Mutating a minibinder against a 4-oxalocrotonate tautomerase family enzyme

The starting design is a helical minibinder of 86 residues that lies along a helix of its target, a 4-oxalocrotonate tautomerase family enzyme.

Starting binder: SSDLTPEEAAKKGQEIAKEFLKTGNDQDVIAMLERGENADDDEEPAYLAMAEGLLSVLQAANAEDNEQVKFMIIIAQLVIEILKAN

Target: MKKNKEGIKHHFKSYINCYNLWSKLLMSQIKIYALNQTISQFRPRLSEAIHQALVTSLAYPIEKKFQRFIPMEPENFVYPDDRSDHYVIIEISMFEGRSIEAKQKLIQTIFSNIQNLCDISPQDIEITIFETPKNHWGIRGKNADELELNYHVNV

Modelled complex:
């Protein structure tokens, strides 16, 4: 009677703690390609614009910033004339598991944040999301599904 | 919340689930389910209706590849079990 209800409450507490830790084990790896001068001029603002979009759109952990800015020489960065010298390519690798709507919101938030913080037009921004199952991802010496499994067992 | 009819509560739960499915933001879902887990006797019918409304929308979403939704389904089911355990 009361023991059954208390047992279910213990399962609830355990499961919600598991969810909270799972939500903080999200992973995103981001590559940002632009001309040398664009990166030199905008890197801190680009970094913040992109990271805040992850935080707000995906409930992504604010402390997990993994970004690589790849400066391009002009001869190695080819794009059509309807882009300016501020052209930016953003490649986001992440775990599978978010809704289509959440990922679409992420993309639109990146456009908006970069325009607001950098005054770079969405015309000059290209974004690709690459989703990977956790069992295709290695992190800190383990397969990422092992991290999820070990976390679930240890809770 | 405690002032809601069962029909109003179920609709509120459905709207919370729809917003969660749209945005991925778990804030309202988690707050409602934690409050339901701790509901007083007076509040239990409203929170049961809210949790069942939320669960119906989440299950209908066919989100087999969405781990976040799968977690929420289980959490909602546990809250419903708690509220029915009396």
């Amino acid at each position: 009677m009361k023991k059954n209800k208390e047992g279910i409450k213990h399962h609830f507490k355990s499961y919600i703690n598991c969810y909270n830790l799972w939500s903080k084990l999200l992973m995103s790896q981001i590559k940002i390609y632009a001309l040398n001068q664009t990166i030199s001029q905008f890197r801190p603002r680009l970094s913040e614009a992109i990271h805040q979009a992850l935080v707000t759109s995906l409930a992504y952990p604010i402390e997990k910033k993994f970004q690589r800015f790849i400066p391009m020489e002009p001869e190695n960065f080819v794009y059509p004339d309807d882009r300016s010298d501020h052209y930016v390519i953003i490649e986001i690798s992440m775990f599978e598991g978010r809704s289509i709507e959440a990922k679409q919101k992420l993309i639109q938030t990146i456009f908006s944040n970069i325009q607001n913080l950098c005054d770079i037009s969405p015309q000059d921004i290209e974004i690709t999301i690459f989703e990977t199952p956790k069992n295709h991802w290695g992190i800190r010496g383990k397969n990422a599904d092992e991290l999820e499994l070990n976390y679930h067992v240890n809770v | 919340s405690s002032d809601l009819t069962p029909e109003e509560a179920a609709k509120k739960g459905q709207e919370i689930a729809k917003e969660f499915l749209k945005t991925g933001n778990d804030q309202d879902v988690i707050a409602m389910l934690e409050r339901g887990e701790n509901a007083d006797d007076d509040e239990e019918p409203a929170y049961l209706a809210m949790a069942e409304g939320l669960l119906s929308v989440l299950q209908a979403a066919n989100a087999e590849d969405n781990e976040q939704v799968k977690f929420m389904i289980i959490i909602a089911q546990l809250v419903i079990e708690i509220l029915k355990a009396n």

Binder helix 4 lays F71, I74, I75, L78, V79 and I82 against a largely nonpolar stripe that includes target I8, F12, Y15, Y19 and W22, with binder helix 2 alongside. Binder D26 and Q68 hydrogen-bond to target Y19, and binder E44 forms a salt bridge with target K5.

All structures and binding outcomes here come from computation, not measurement. Each trial mutates the template, the best design so far, and is compared with it. Residues belong to the binder unless marked as the target's.

1. What do G24->V and N66->D in loops, plus G36->A in helix 2, do? Result: The variant is predicted to bind more tightly and becomes the template. N66 only grazed target G97, R98 and S99, whereas negatively charged D66 forms a salt bridge with target R98 and hydrogen-bonds to target S99. V24 and A36 make no lasting contact. The new pairing plausibly helps, but the pose also shifts, and no mutation is tested alone.

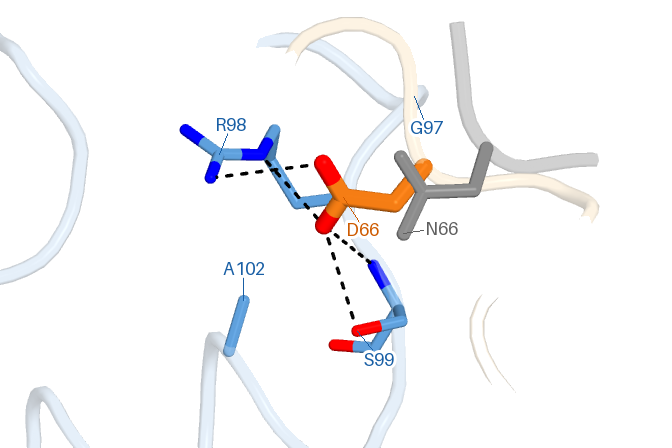
N66->D beside target G97, R98 and S99, with the old side chain gray, the new one orange and target residues blue. Throughout, dashed lines are the polar contacts of just the one model drawn; the text goes by what most predictions agree on, which may be fewer bonds.

2. How does helix 2 take Q27->I, E37->D and N38->L? Result: Predicted binding is much weaker, with no reliable placement on the target. In the template, Q27 hydrogen-bonds to the backbone of target A59, E37 pairs with target K9, and N38 hardly reaches it. Isoleucine cannot make that hydrogen bond and aspartate has less reach, but the cause is unresolved.

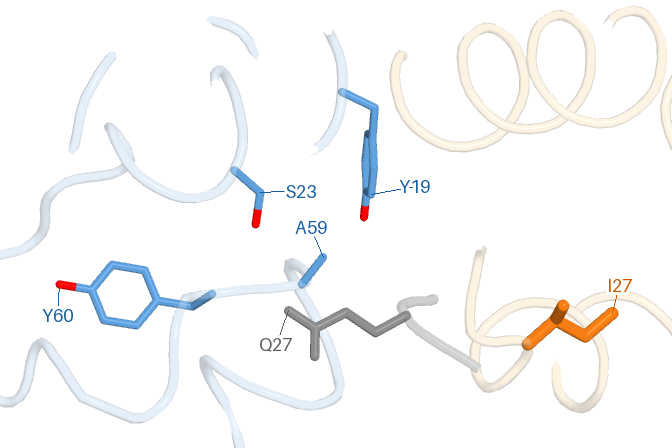
Q27->I near target Y19 and A59, with the variant laid onto the template's pose.

3. What about E37->L, D66->G and L78->I? Result: This variant is predicted to bind far more weakly, and its pose is uncertain. The mutations remove the charges that paired with target K9 and R98, and put a β-branched side chain where helix 4 meets target H11 and F12. Any of these could contribute.

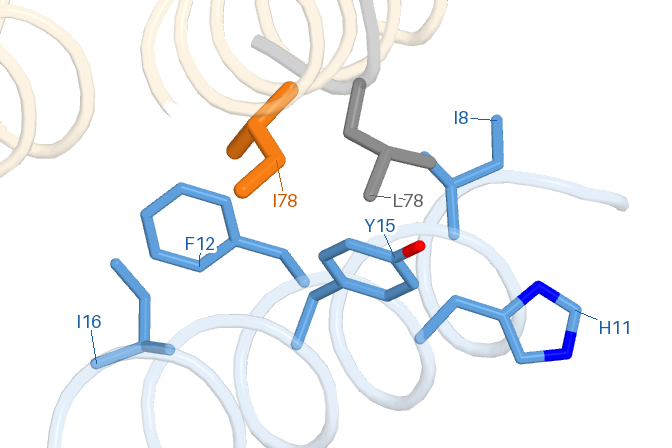
L78->I near target H11 and F12, superimposed on the template's pose.

4. What follows from E67->I, F71->M and A85->Y? Result: The model predicts much weaker binding. In helix 4, I67 still rests on target W22 but loses glutamate's hydrogen bond to it and the salt bridge to target K134. M71 keeps target Y19 and W22 while losing target Y15 and C18. Added contacts from Y85, near the binder's end, apparently cannot compensate.

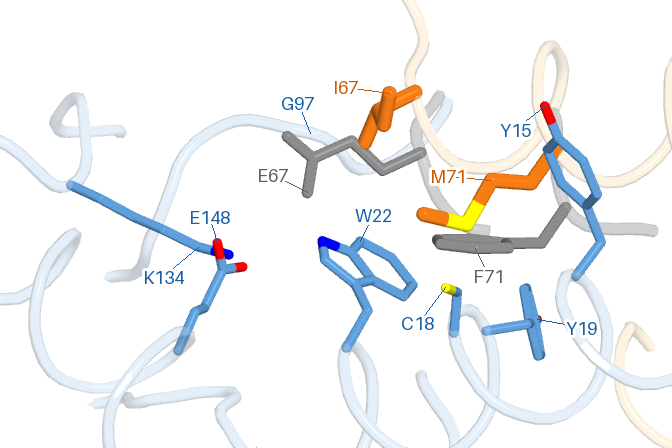
E67->I and F71->M among target Y15, C18, Y19, W22 and K134.

5. What does Q27->R do alone? Result: Tighter binding is predicted, and this becomes the template. R27 still lies against target A59, without glutamine's hydrogen bond to its backbone. Elsewhere, K18 meets target E101 and D26 pairs with target K105. The benefit may therefore be indirect, since arginine's own contacts do not explain it.

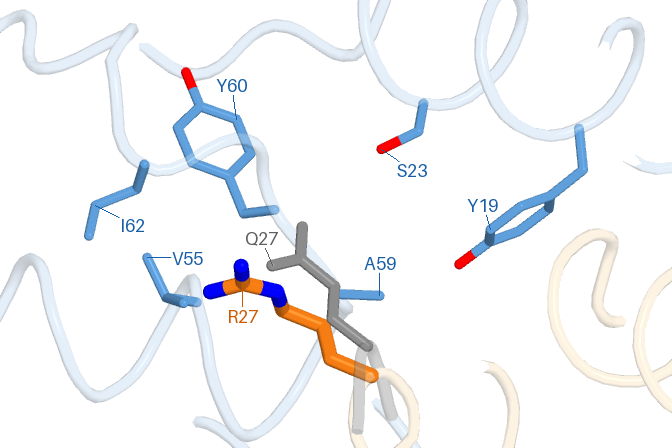
Q27->R near target Y19, S23 and A59.

6. How do E19->N, E37->A and K70->R fare? Result: The variant is predicted to bind more tightly and is carried forward as the template. A37 touches target F12 as glutamate did, while N19 in helix 1 and R70 in helix 4 hold no lasting contact. V24 now settles against target S57 and L58, and K22 makes a backbone hydrogen bond with target K105, as K18 leaves target E101. This rearrangement may explain the gain, though no single mutation can be credited.

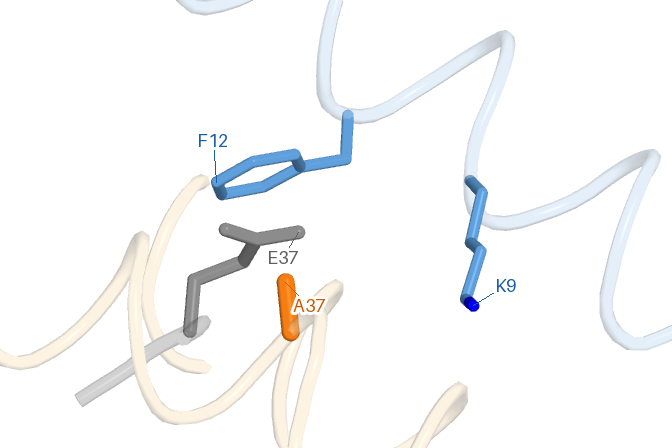
E37->A beside target K9 and F12.

7. What happens with Q14->R, I74->T and N86->D? Result: Binding is predicted to weaken. Position 14 stays clear of the target, and position 86 still only brushes target K5. T74 keeps touching target Y15, but offers its ring less nonpolar surface than isoleucine did. That may matter, as may V24 slipping off target S57 and L58.

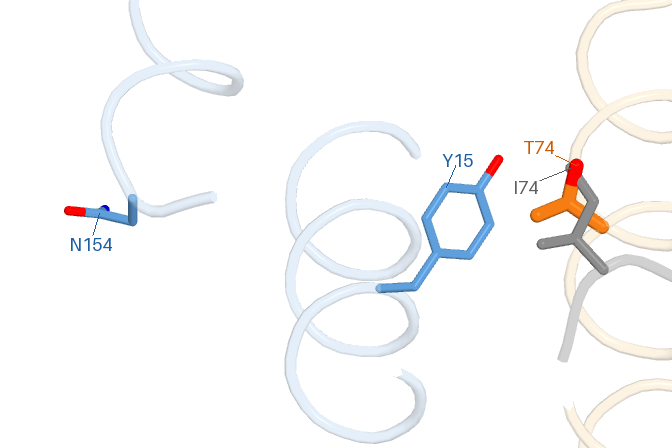
I74->T beside target Y15.

8. What comes of E34->M, A37->L and F71->L? Result: Predicted binding weakens sharply, and no dependable pose emerges. E34 and A37 both bordered target F12, where a larger residue at 37 might crowd. F71 lay against target Y15, C18, Y19 and W22, a site leucine may fill less well than a flat ring. These effects cannot be separated.

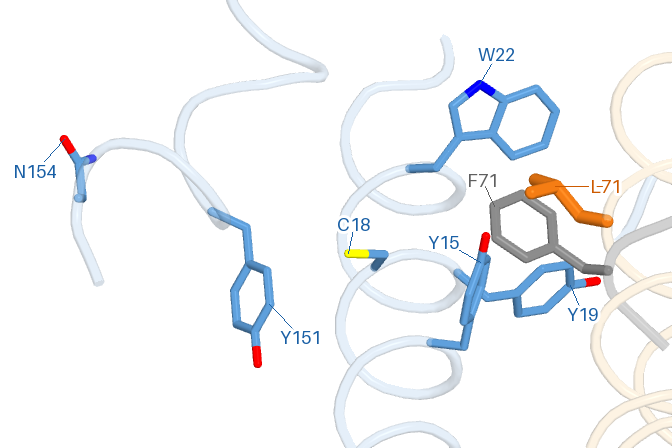
F71->L among target Y15, C18, Y19 and W22.

9. What does reverting with V24->G do? Result: The reversion is predicted to bind much more weakly. Valine nestled against target S57, L58 and A59, whereas glycine merely skims that region. This single mutation shows that valine matters in the current template, probably by supplying nonpolar contact and perhaps by stiffening its loop.

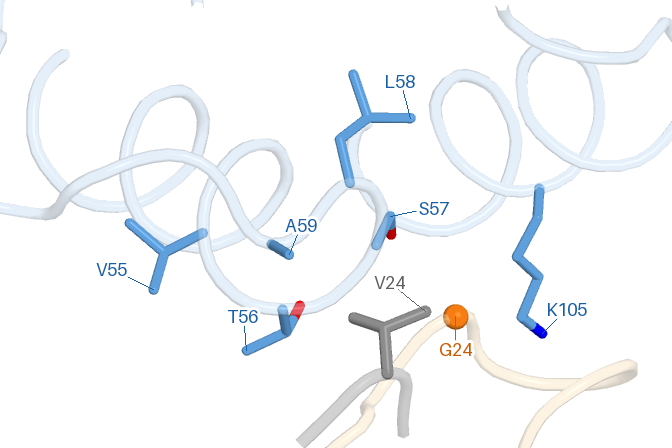
V24->G beside target S57, L58 and A59.

10. Does D65->E make a difference? Result: Predicted binding is about the same, so the template stays. Either loop residue touches target S99 and sits near the like charge of target E101. The extra methylene leaves both relationships intact.

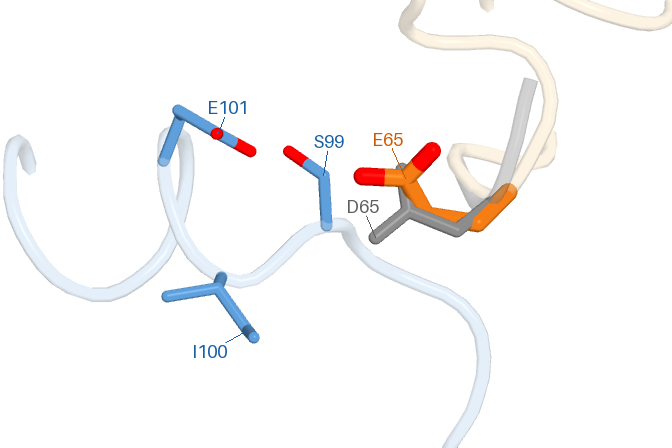
D65->E near target S99 and E101.

11. How does helix 4 respond to R70->S, M72->K and E81->M? Result: A large loss in binding is predicted. S70 scarcely reaches target Y15, and M81 touches target I8 as glutamate did. K72 gives up methionine's contact with target Y19, and V24 leaves target S57 and L58. A charge beside the nonpolar interface is a plausible cause, but it is not isolated.

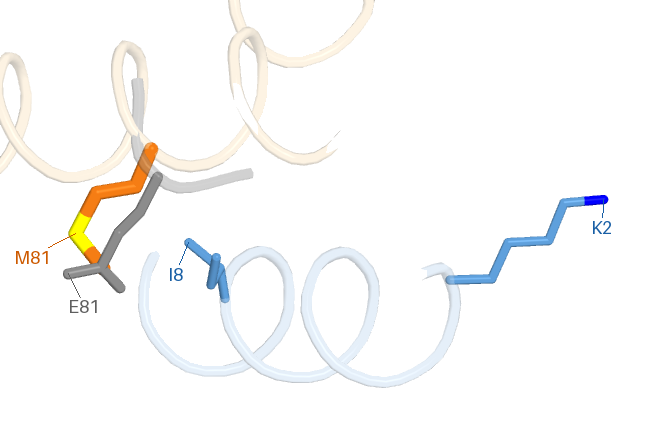
E81->M near target K2 and I8.

12. What is the effect of I75->S? Result: The mutant is predicted to bind far more weakly. Isoleucine sat against target F12, Y15 and I16 in the middle of the stripe, and serine hardly reaches them. A small polar side chain probably leaves this hydrophobic patch poorly covered. V24 also loses contacts.

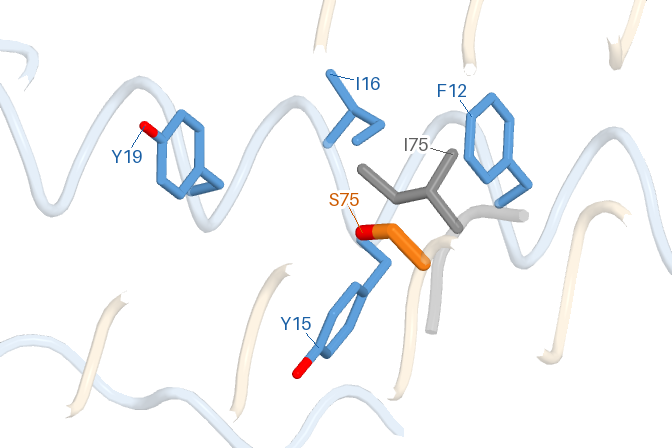
I75->S among target F12, Y15, I16 and Y19.

13. And I82->A, near the end of helix 4? Result: There is little change in predicted binding, and the template is kept. Isoleucine touched target K5, I8, K9 and F12, while alanine retains only target I8. Bulk seems to matter less at this edge than at position 75, so a residue's contacts alone do not establish its importance.

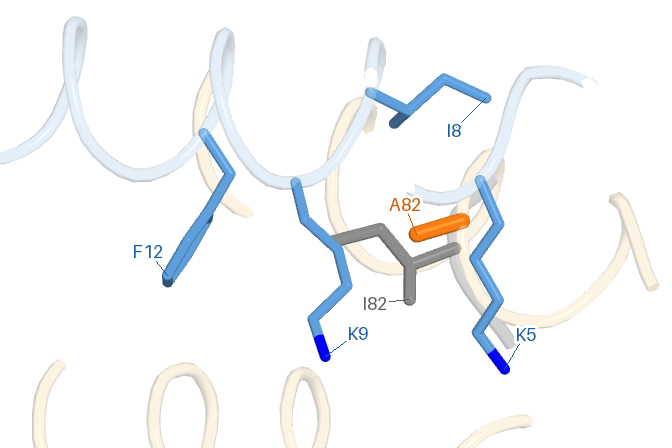
I82->A among target K5, I8, K9 and F12.

14. What does E44->R do in helix 3? Result: Much weaker binding is predicted, and the binder finds no convincing pose. Glutamate formed a salt bridge with target K5. Arginine puts a positive charge opposite that lysine, probably turning attraction into repulsion.

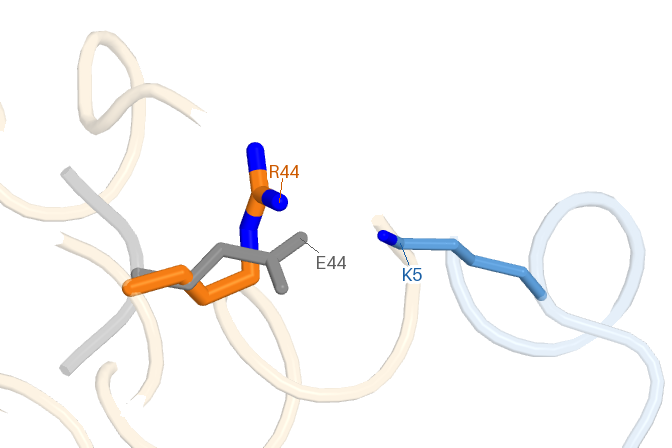
E44->R near target K5, with the variant laid onto the template's pose.

15. What about V24->G, D66->N and F71->Y together? Result: The combination is predicted to bind much more weakly. G24 loses valine's packing, and neutral N66 no longer engages target R98 and S99. Y71 keeps phenylalanine's partners. Since V24->G alone causes a large predicted loss, this trial says little about the other mutations.

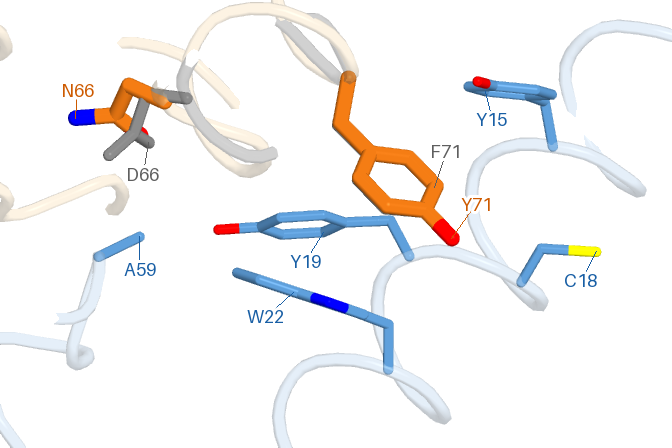
F71->Y and D66->N with target Y15, Y19, W22 and A59, the old binder laid onto the new pose.

16. How do D26->L, E67->L and L78->Y fare? Result: Predicted binding falls steeply, and the placement is unreliable. Leucines cannot reproduce D26's hydrogen bond to target Y19 or E67's polar links to target W22 and K134. Tyrosine may also be too bulky beside target H11, F12 and Y15. Which change dominates is unknown.

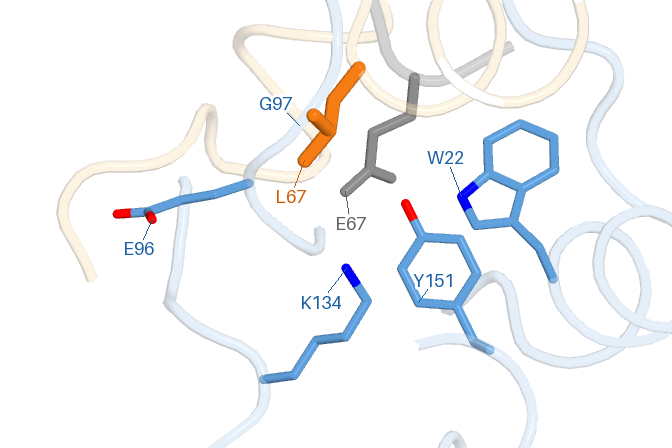
E67->L near target W22, G97 and K134, superimposed on the template's pose.

17. What follows from D65->S, D66->E and V79->I? Result: The variant is predicted to bind far more weakly. S65 draws away from target S99, while I79 still meets target F12. E66 keeps the hydrogen bond to the backbone of target S99 but loses the salt bridge to target R98, suggesting that length matters as well as charge. V24 also loses contacts, so the cause remains uncertain.

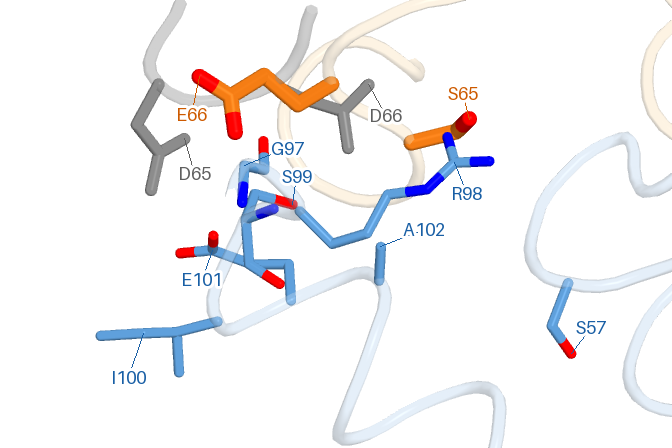
D66->E and D65->S near target R98, S99 and E101.

The best design is the template from trial 6, carrying E19->N, G24->V, Q27->R, G36->A, E37->A, N66->D and K70->R. It has a confidently modelled interface and is predicted to bind much more tightly than the starting design.

Final binder: SSDLTPEEAAKKGQEIAKNFLKTVNDRDVIAMLERAANADDDEEPAYLAMAEGLLSVLQAANAEDDEQVRFMIIIAQLVIEILKAN

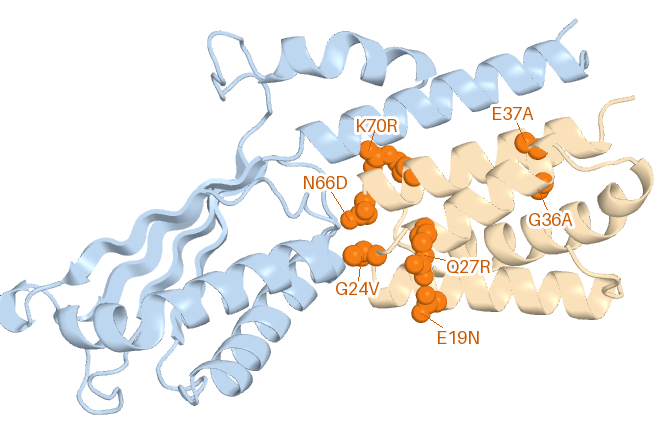
The final complex, with the target pale blue, the binder pale orange and side chains that differ from the start as orange spheres.

Against this target, the predictions favor a nonpolar helix face flanked by well-placed polar groups. Single mutations give the clearest support: a large hydrophobic side chain at 75 against target F12, Y15 and I16, valine at 24 against target S57, L58 and A59, and glutamate at 44 opposite target K5. Arginine is preferred to glutamine at 27, for unclear reasons.

Combined mutations suggest, less firmly, keeping F71, M72, I74 and L78 on the aromatic stripe, D66 at target R98 and S99, E67 at target W22 and K134, and D26 at target Y19. Position 65 accepts either acid, and alanine suffices at 37 and 82. The predictions argue most directly against a small polar residue at 75, glycine at 24 and a positive charge at 44.